Side-chain changes in a minibinder against a Bacillus HK97 gp10 family phage protein

A surface that mixes oily side chains, charges and strand backbone poses a chemical problem: a binder has to cover nonpolar groups while compensating polar ones for the water they lose. Here that surface belongs to an HK97 gp10 family phage protein from Bacillus, possibly a single domain of it, and the binder is a 91-residue minibinder. None of these designs has been made or assayed; structures and outcomes alike are computed.

Target sequence: MQIRVNTKGLDSLIRRLDPGKYERAIEPVVEKHTRLQANTAANRAPVESGLLSNSIQSSPKRLSKLNWSYGTNVPYAQRQEYEHRTKKGFIRKTVFEGRQAFIGDIKNAVRDASRG

Starting binder: SEAARRRHKAAYDLLAAMTEDEVVAYFASLSAADAEQTVTDFQGEAMDRGDDKISIKIKDGGGVHSVDLPENLANFAKWAGALKQLKAKRQ

Predicted complex (target, then binder):
């Protein structure tokens, strides 16, 4: 004899599969890490006029759901990123160093949402 | 274990390919324990696939943080819809 899922059991399963709670849990983490990395990259950037640093620091934006960016369109930024004697890699280093923390925070947020 | 991961992945792909009506029939045939385990396996597999979809990339002189869950969330929405339909049939 099979004991089938009753109405209360179905309500519980429906709640566990609610995509909205996952999106609500993850979106702040994506934003937080984008803003954190923008600040870190801005602090690493070559300090000539502050234009590059200010551009990076003000750049975080939401491209779409769960998808955020930061960076700069300052014309000389690419040269500084690849060629600056002491401060090159201010974006690349920030991205590389932050990857595991970002992945970890996302996994924690999903895990917490799965329980609620 | 690796065997468990392969089972979860295969089950996820099978149910993701089903229509909503097919998912209703599938869950209608399950015991309460099997239905609960199936949803648990889906959450676990979605987490495992999420590792492959969590990215931070360099693009156009900046960083892009992306979590590509829309496909997984669409699957969850379909399966939740099927369970709502099943609930309505059993009331």
């Amino acid at each position: 004899m099979q004991i089938r899922v009753n109405t209360k059991g179905l309500d519980s399963l429906i709640r566990r599969l609610d995509p909205g709670k996952y999106e609500r849990a993850i979106e702040p983490v994506v934003e937080k890490h984008t803003r954190l990395q923008a600040n870190t990259a801005a602090n690493r950037a070559p300090v000539e006029s502050g234009l590059l640093s200010n551009s990076i620091q003000s750049s975080p934006k939401r491209l779409s759901k769960l998808n955020w960016s930061y960076g700069t369109n300052v014309p000389y930024a690419q040269r500084q990123e690849y060629e600056h004697r002491t401060k090159k890699g201010f974006i690349r280093k920030t991205v590389f160093e932050g990857r595991q923390a970002f992945i970890g925070d996302i996994k924690n947020a999903v895990r917490d949402a799965s329980r609620g | 274990s690796e065997a468990a991961r392969r089972r979860h992945k295969a089950a996820y792909d099978l149910l993701a390919a089903m229509t909503e009506d097919e998912v209703v029939a599938y869950f209608a045939s399950l015991s309460a324990a099997d239905a609960e385990q199936t949803v648990t396996d889906f959450q676990g597999e979605a987490m495992d696939r999420g590792d492959d979809k969590i990215s931070i990339k360099i693009k156009d002189g900046g960083g892009v943080h992306s979590v590509d869950l829309p496909e997984n969330l669409a699957n969850f929405a379909k399966w939740a819809g099927a369970l709502k339909q099943l609930k309505a049939k059993r009331q």

Each variant is built on the current lead, initially the starting binder, and compared with it. All changes are to the binder.

What's the predicted verdict on V39->Q? Unfavourable, with much weaker binding. In the binder's third helix, V39 nestles against target L13, R16 and L17. The glutamine variant has no reliable modelled pose, so its contacts are unknown, but a longer, polar side chain plausibly fits this largely nonpolar spot poorly.

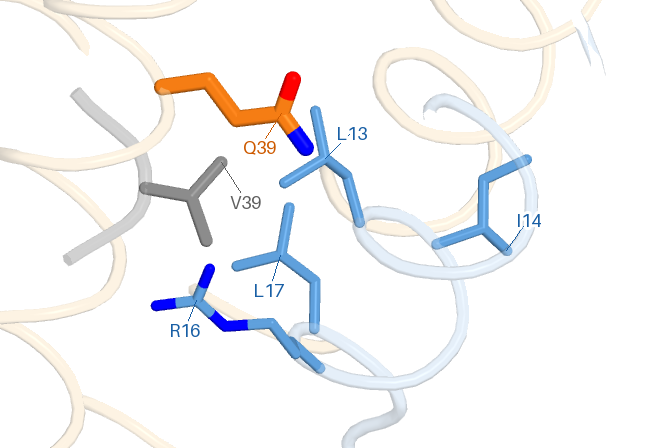
V39->Q is overlaid on the earlier pose near target L13, I14, R16 and L17, with the old side chain gray, the new one orange and target residues blue. Here and below, any dashes link polar atoms that lie close in one sampled model; the description keeps to bonds found in a majority of the models.

Is the V67->A variant predicted to improve on the current lead? No, they are roughly equal. In the binder's second strand, V67 touches target I26, L66 and I106. Alanine keeps the I106 contact and the backbone hydrogen bond to L66, which may be why the smaller side chain is tolerated. The lead retains valine.

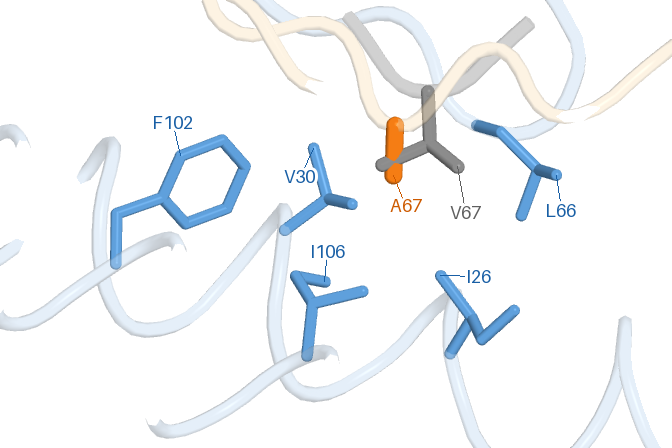
V67->A is shown with target I26, V30, L66, F102 and I106.

What would you expect if G62->I and G63->V were applied together? Expect much stronger binding, probably. In the second strand, G62 only grazes the target, whereas I62 lies against target G71, T72 and N73. Binder V63 preserves the backbone hydrogen bond to target Y70 and adds packing against Y70 and V95. Nearby, binder G61 gains a backbone hydrogen bond to target T72, although binder I56 and H65 give up their contacts with V95 and Y70, respectively. Beta-branched residues favour strands and offer more surface than glycine, a likely explanation, though neither change can be credited alone. This variant becomes the lead.

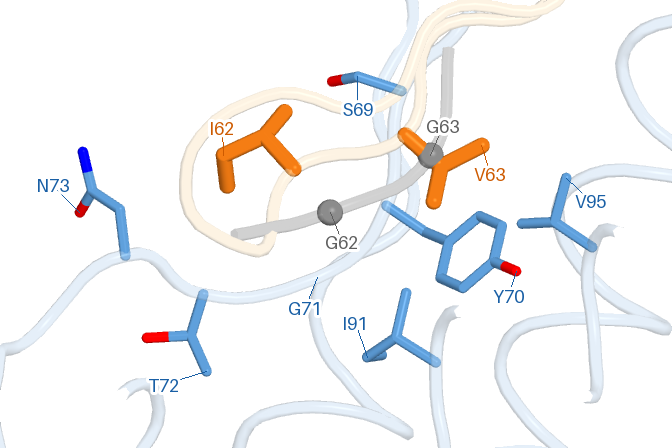
G62->I and G63->V appear with target Y70, G71, T72, N73 and V95.

Assuming the S31->M variant were built, would it beat the current lead? Probably not; it is predicted to fall far short. Loop residue S31 touches target Q2, while methionine finds no lasting partner. The pose shifts, binder A32 loses its backbone hydrogen bond to target I3 and its contact with V5, and binder V39 parts from target L13. The longer side chain seems to unsettle the hold on the target's N-terminal segment.

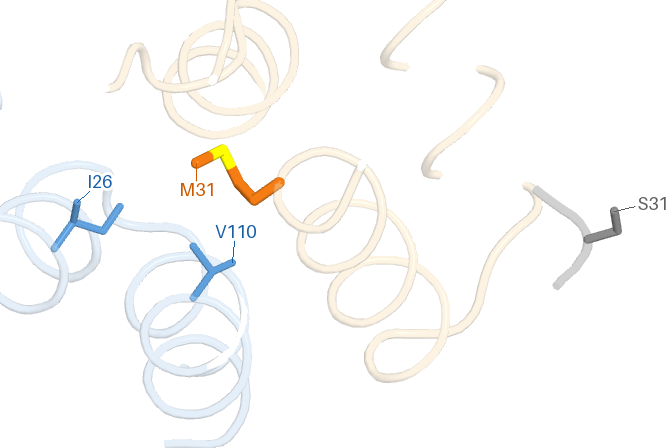
S31->M is shown with target I26 and V110, the old binder overlaid on the new pose.

What's the computed verdict on T40->E? Unfavourable, with weaker binding. T40, in the third helix, hydrogen-bonds to target R16. Glutamate might seem a natural partner for arginine, yet it hardly meets R16 in the model, suggesting that threonine's geometry matters more here than an opposite charge.

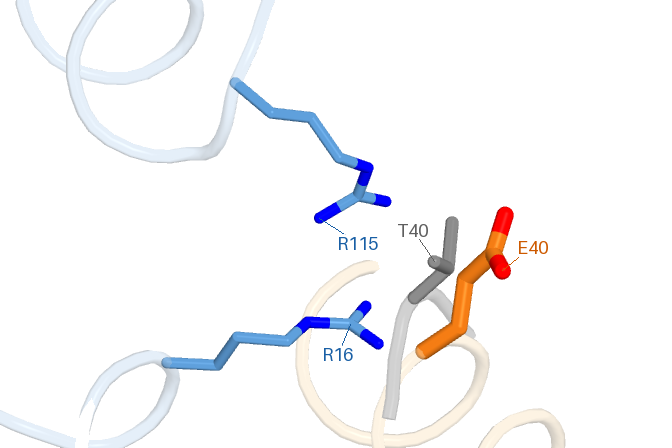
T40->E appears beside target R16 and R115.

Is the L30->D variant predicted to be an improvement? No, it is a large step backward. Loop residue L30 only brushes target Q2, R4 and V5, and aspartate makes no persistent contact. Its neighbours suffer too: binder S31 loses target Q2, and binder A32 loses target I3 and V5. Leucine may help position this loop in a way that a short, charged residue cannot.

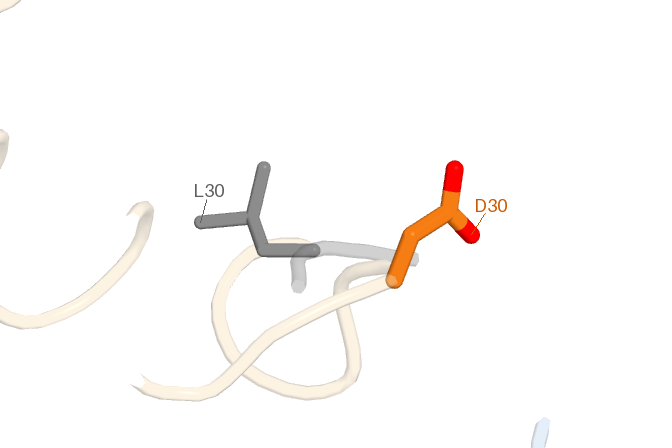
L30->D is shown with the old binder overlaid on the new pose and no target residue near enough to draw.

What would you expect from K87->Q? Expect weaker binding, most likely. In the fourth helix, K87 rests against target T7, L10 and D11 and forms a salt bridge with D11. Glutamine still touches T7 and L10 and hydrogen-bonds to D11 and the T7 backbone, but these neutral bonds apparently do not replace the charge pair.

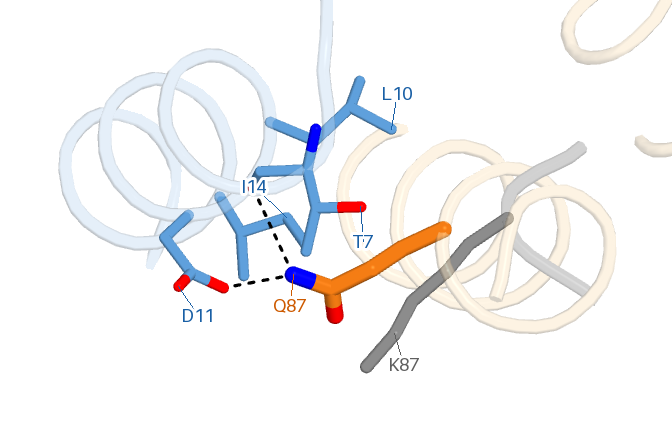
K87->Q appears with target T7, L10, D11 and I14.

If the K84->R variant were built, would it outdo the current lead? Probably not; they are predicted to be even. Both side chains reach from the fourth helix to target I14, consistent with their shared charge and similar hydrocarbon stems. The lead keeps lysine.

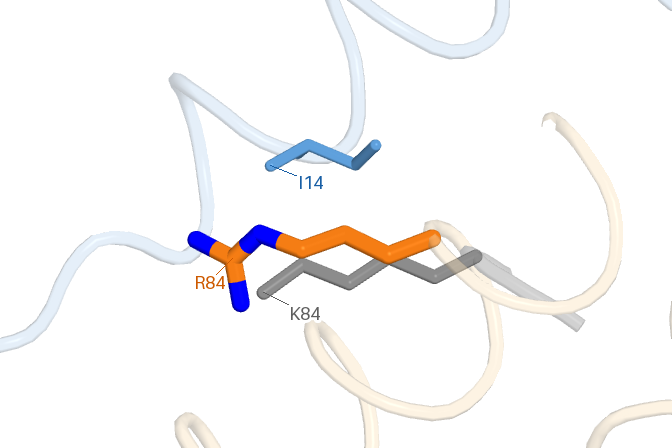
K84->R is shown beside target I14.

What's the predicted verdict on V39->D with D60->N? Unfavourable, with far weaker binding. In the lead, V39 sits against target L13, R16 and L17, while loop residue D60 skims target T72, N73 and Q78. The variant cannot be placed on the target with confidence. Given the glutamine result, losing the nonpolar side chain at position 39 is the likelier cause, although this pair does not separate the changes.

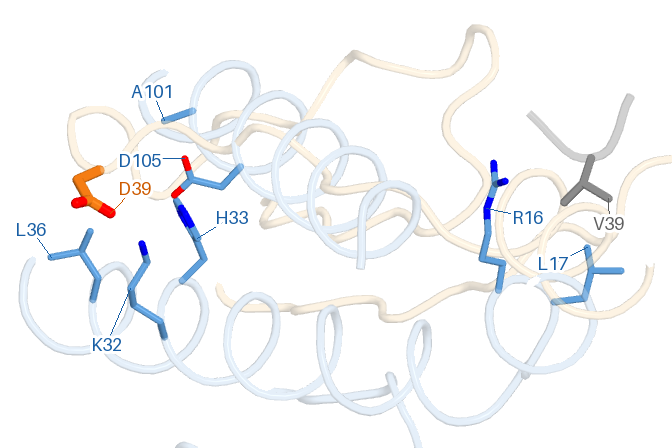
V39->D is overlaid on the earlier pose, with target residues including R16 and L17.

Is I58->F predicted to improve on the current lead? No, it comes out about equal. In the first strand, I58 contacts target R92 and V95. Phenylalanine keeps R92 and exchanges V95 for target E81 and I91, apparently an even trade, and the change is not carried forward.

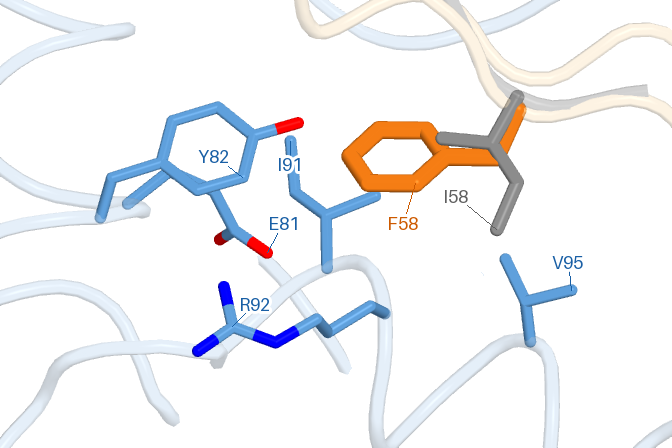
I58->F appears with target E81, Y82, I91, R92 and V95.

What would you expect if G50->L were applied? Expect stronger binding, probably. G50, in the third helix, has no stable contact with the target, whereas leucine reaches target I106, K107 and V110. It likely helps by covering nonpolar surface on that target helix, and leucine also suits a helix better than glycine does. The change joins the lead.

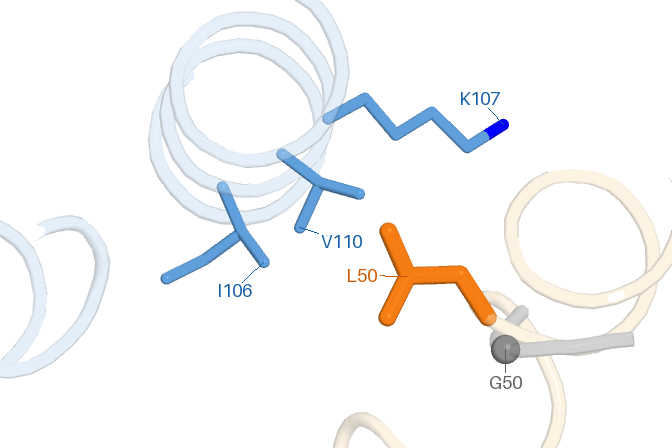
G50->L is shown with target I106, K107 and V110.

Assuming the H65->L variant were built, would it beat the current lead? Probably not; it is predicted to fall short. In the second strand, H65 touches target H33, Q37 and F102 and hydrogen-bonds to T34 and Q37. Leucine keeps the backbone bond to target W68 and fits against H33, T34, Y70 and F102, but its side chain cannot form hydrogen bonds. This partly polar site appears to need more than bulk.

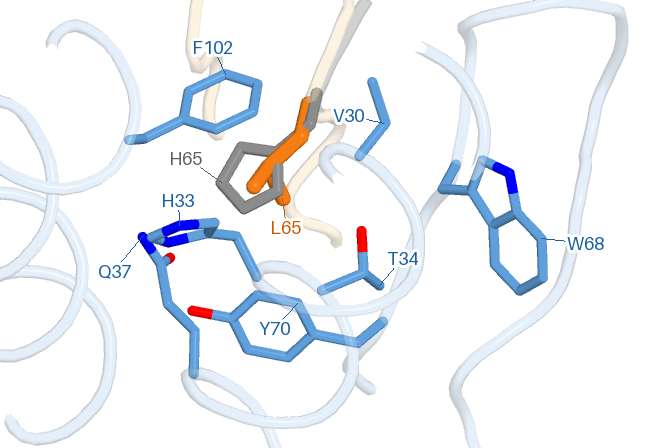
H65->L appears among target H33, T34, Q37, W68, Y70 and F102.

What's the computed verdict on A46->M? Favourable: predicted binding improves. A46, in the third helix, makes no sustained contact, while methionine extends to target Y22. Binder L73 also gains contact with Y22, though binder L69 loses target I26 and L66. A flexible, sulfur-containing chain pairs well with an aromatic ring, which may account for the net gain. This variant is the new lead.

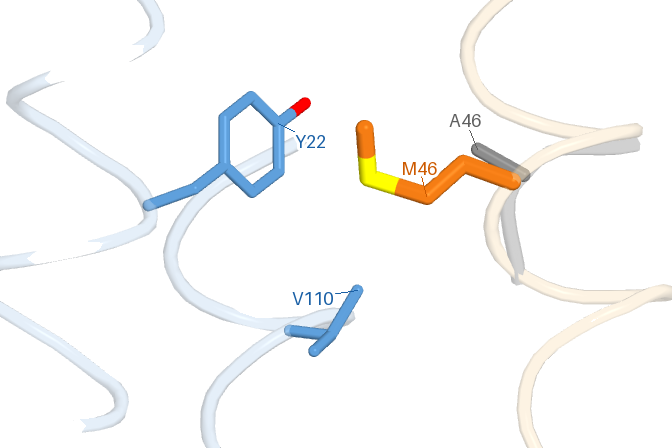
A46->M is shown with target Y22 and V110.

Is the D60->P variant predicted to be an improvement? No, it is roughly level. D60 lies at the fringe of target T72, N73 and Q78, and proline merely grazes Q78. Binder I58 loses target R92, and binder I62 loses T72 and N73; the contacts do not explain why this costs so little. Aspartate stays.

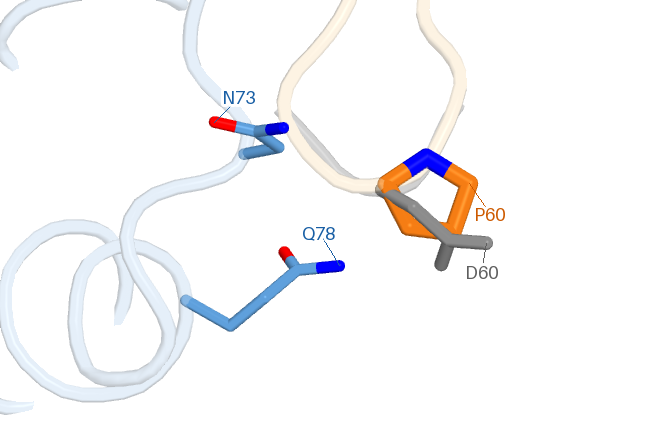
D60->P appears near target N73 and Q78.

What would you expect from M47->Y together with V64->T? Expect roughly unchanged binding. In the third helix, M47 contacts target K107 and V110, while tyrosine contacts K107 and R111. In the second strand, V64 leans on target L63, which threonine only brushes. The changes could be individually neutral or could offset each other, and neither is kept.

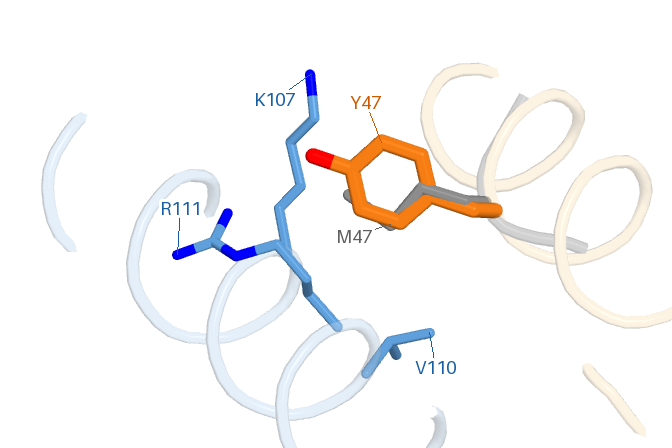
M47->Y is shown with target K107, V110 and R111.

If a variant with L30->Y and D60->N were built, would it surpass the current lead? Probably not; it is predicted to bind more weakly. Both loop positions remain marginal: L30 brushes target R4, tyrosine brushes R4 and V5, and asparagine skims the same target residues as aspartate. Binder F42 loses contact with target L17. The earlier L30->D result casts suspicion on replacing leucine, but these contacts do not settle which change is responsible.

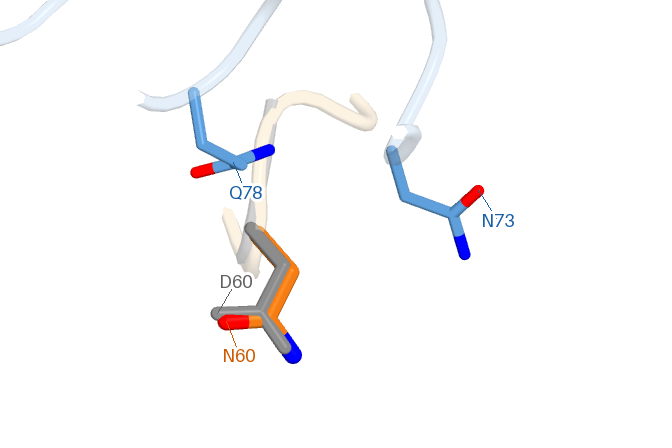
D60->N appears near target N73 and Q78.

What's the predicted verdict on M47->Y alone? Neutral, with binding about unchanged. Tyrosine again keeps target K107 and trades V110 for R111, while binder L50 loses target I106. This suggests that V64->T also had little effect in the earlier pair. The lead keeps methionine.

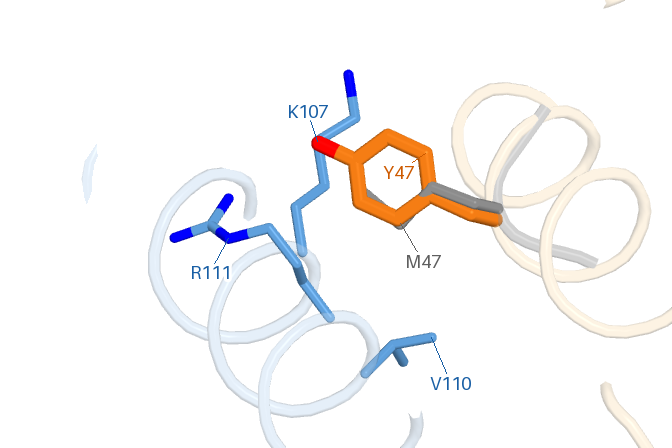
M47->Y is drawn beside target K107, V110 and R111.

The best design overall carries A46->M, G50->L, G62->I and G63->V. It is predicted to bind far better than the starting binder, and its interface is modelled with confidence.

Final sequence: SEAARRRHKAAYDLLAAMTEDEVVAYFASLSAADAEQTVTDFQGEMMDRLDDKISIKIKDGIVVHSVDLPENLANFAKWAGALKQLKAKRQ

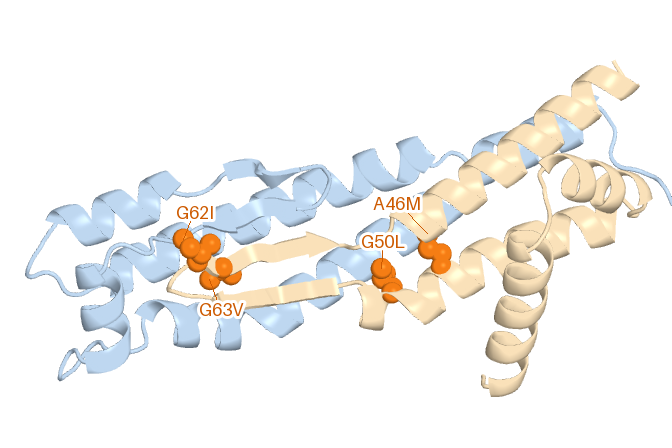
The final complex shows the target in pale blue and the binder in pale orange, with side chains that differ from the start as orange spheres.

Against this target, the predictions favour nonpolar coverage from the binder's third helix: compact V39 against target L13 and L17, flexible M46 against target Y22, and L50 against target I106 and V110. They also favour a second strand whose backbone pairs with target L66, W68 and Y70, with the beta-branched pair I62 and V63 in place of glycines. The preferred polar partners are specific: binder T40 for target R16, binder H65 for target T34 and Q37, and positively charged binder K87 for target D11.

The predictions argue against polar residues at binder position 39, against giving up those hydrogen bonds or that salt bridge, and against disturbing the leucine and small serine at positions 30 and 31, which seem to hold binder A32 against target I3. Binder positions 47, 58, 64, 67 and 84 tolerate the replacements tried, as position 60 tolerates proline, but without a predicted gain.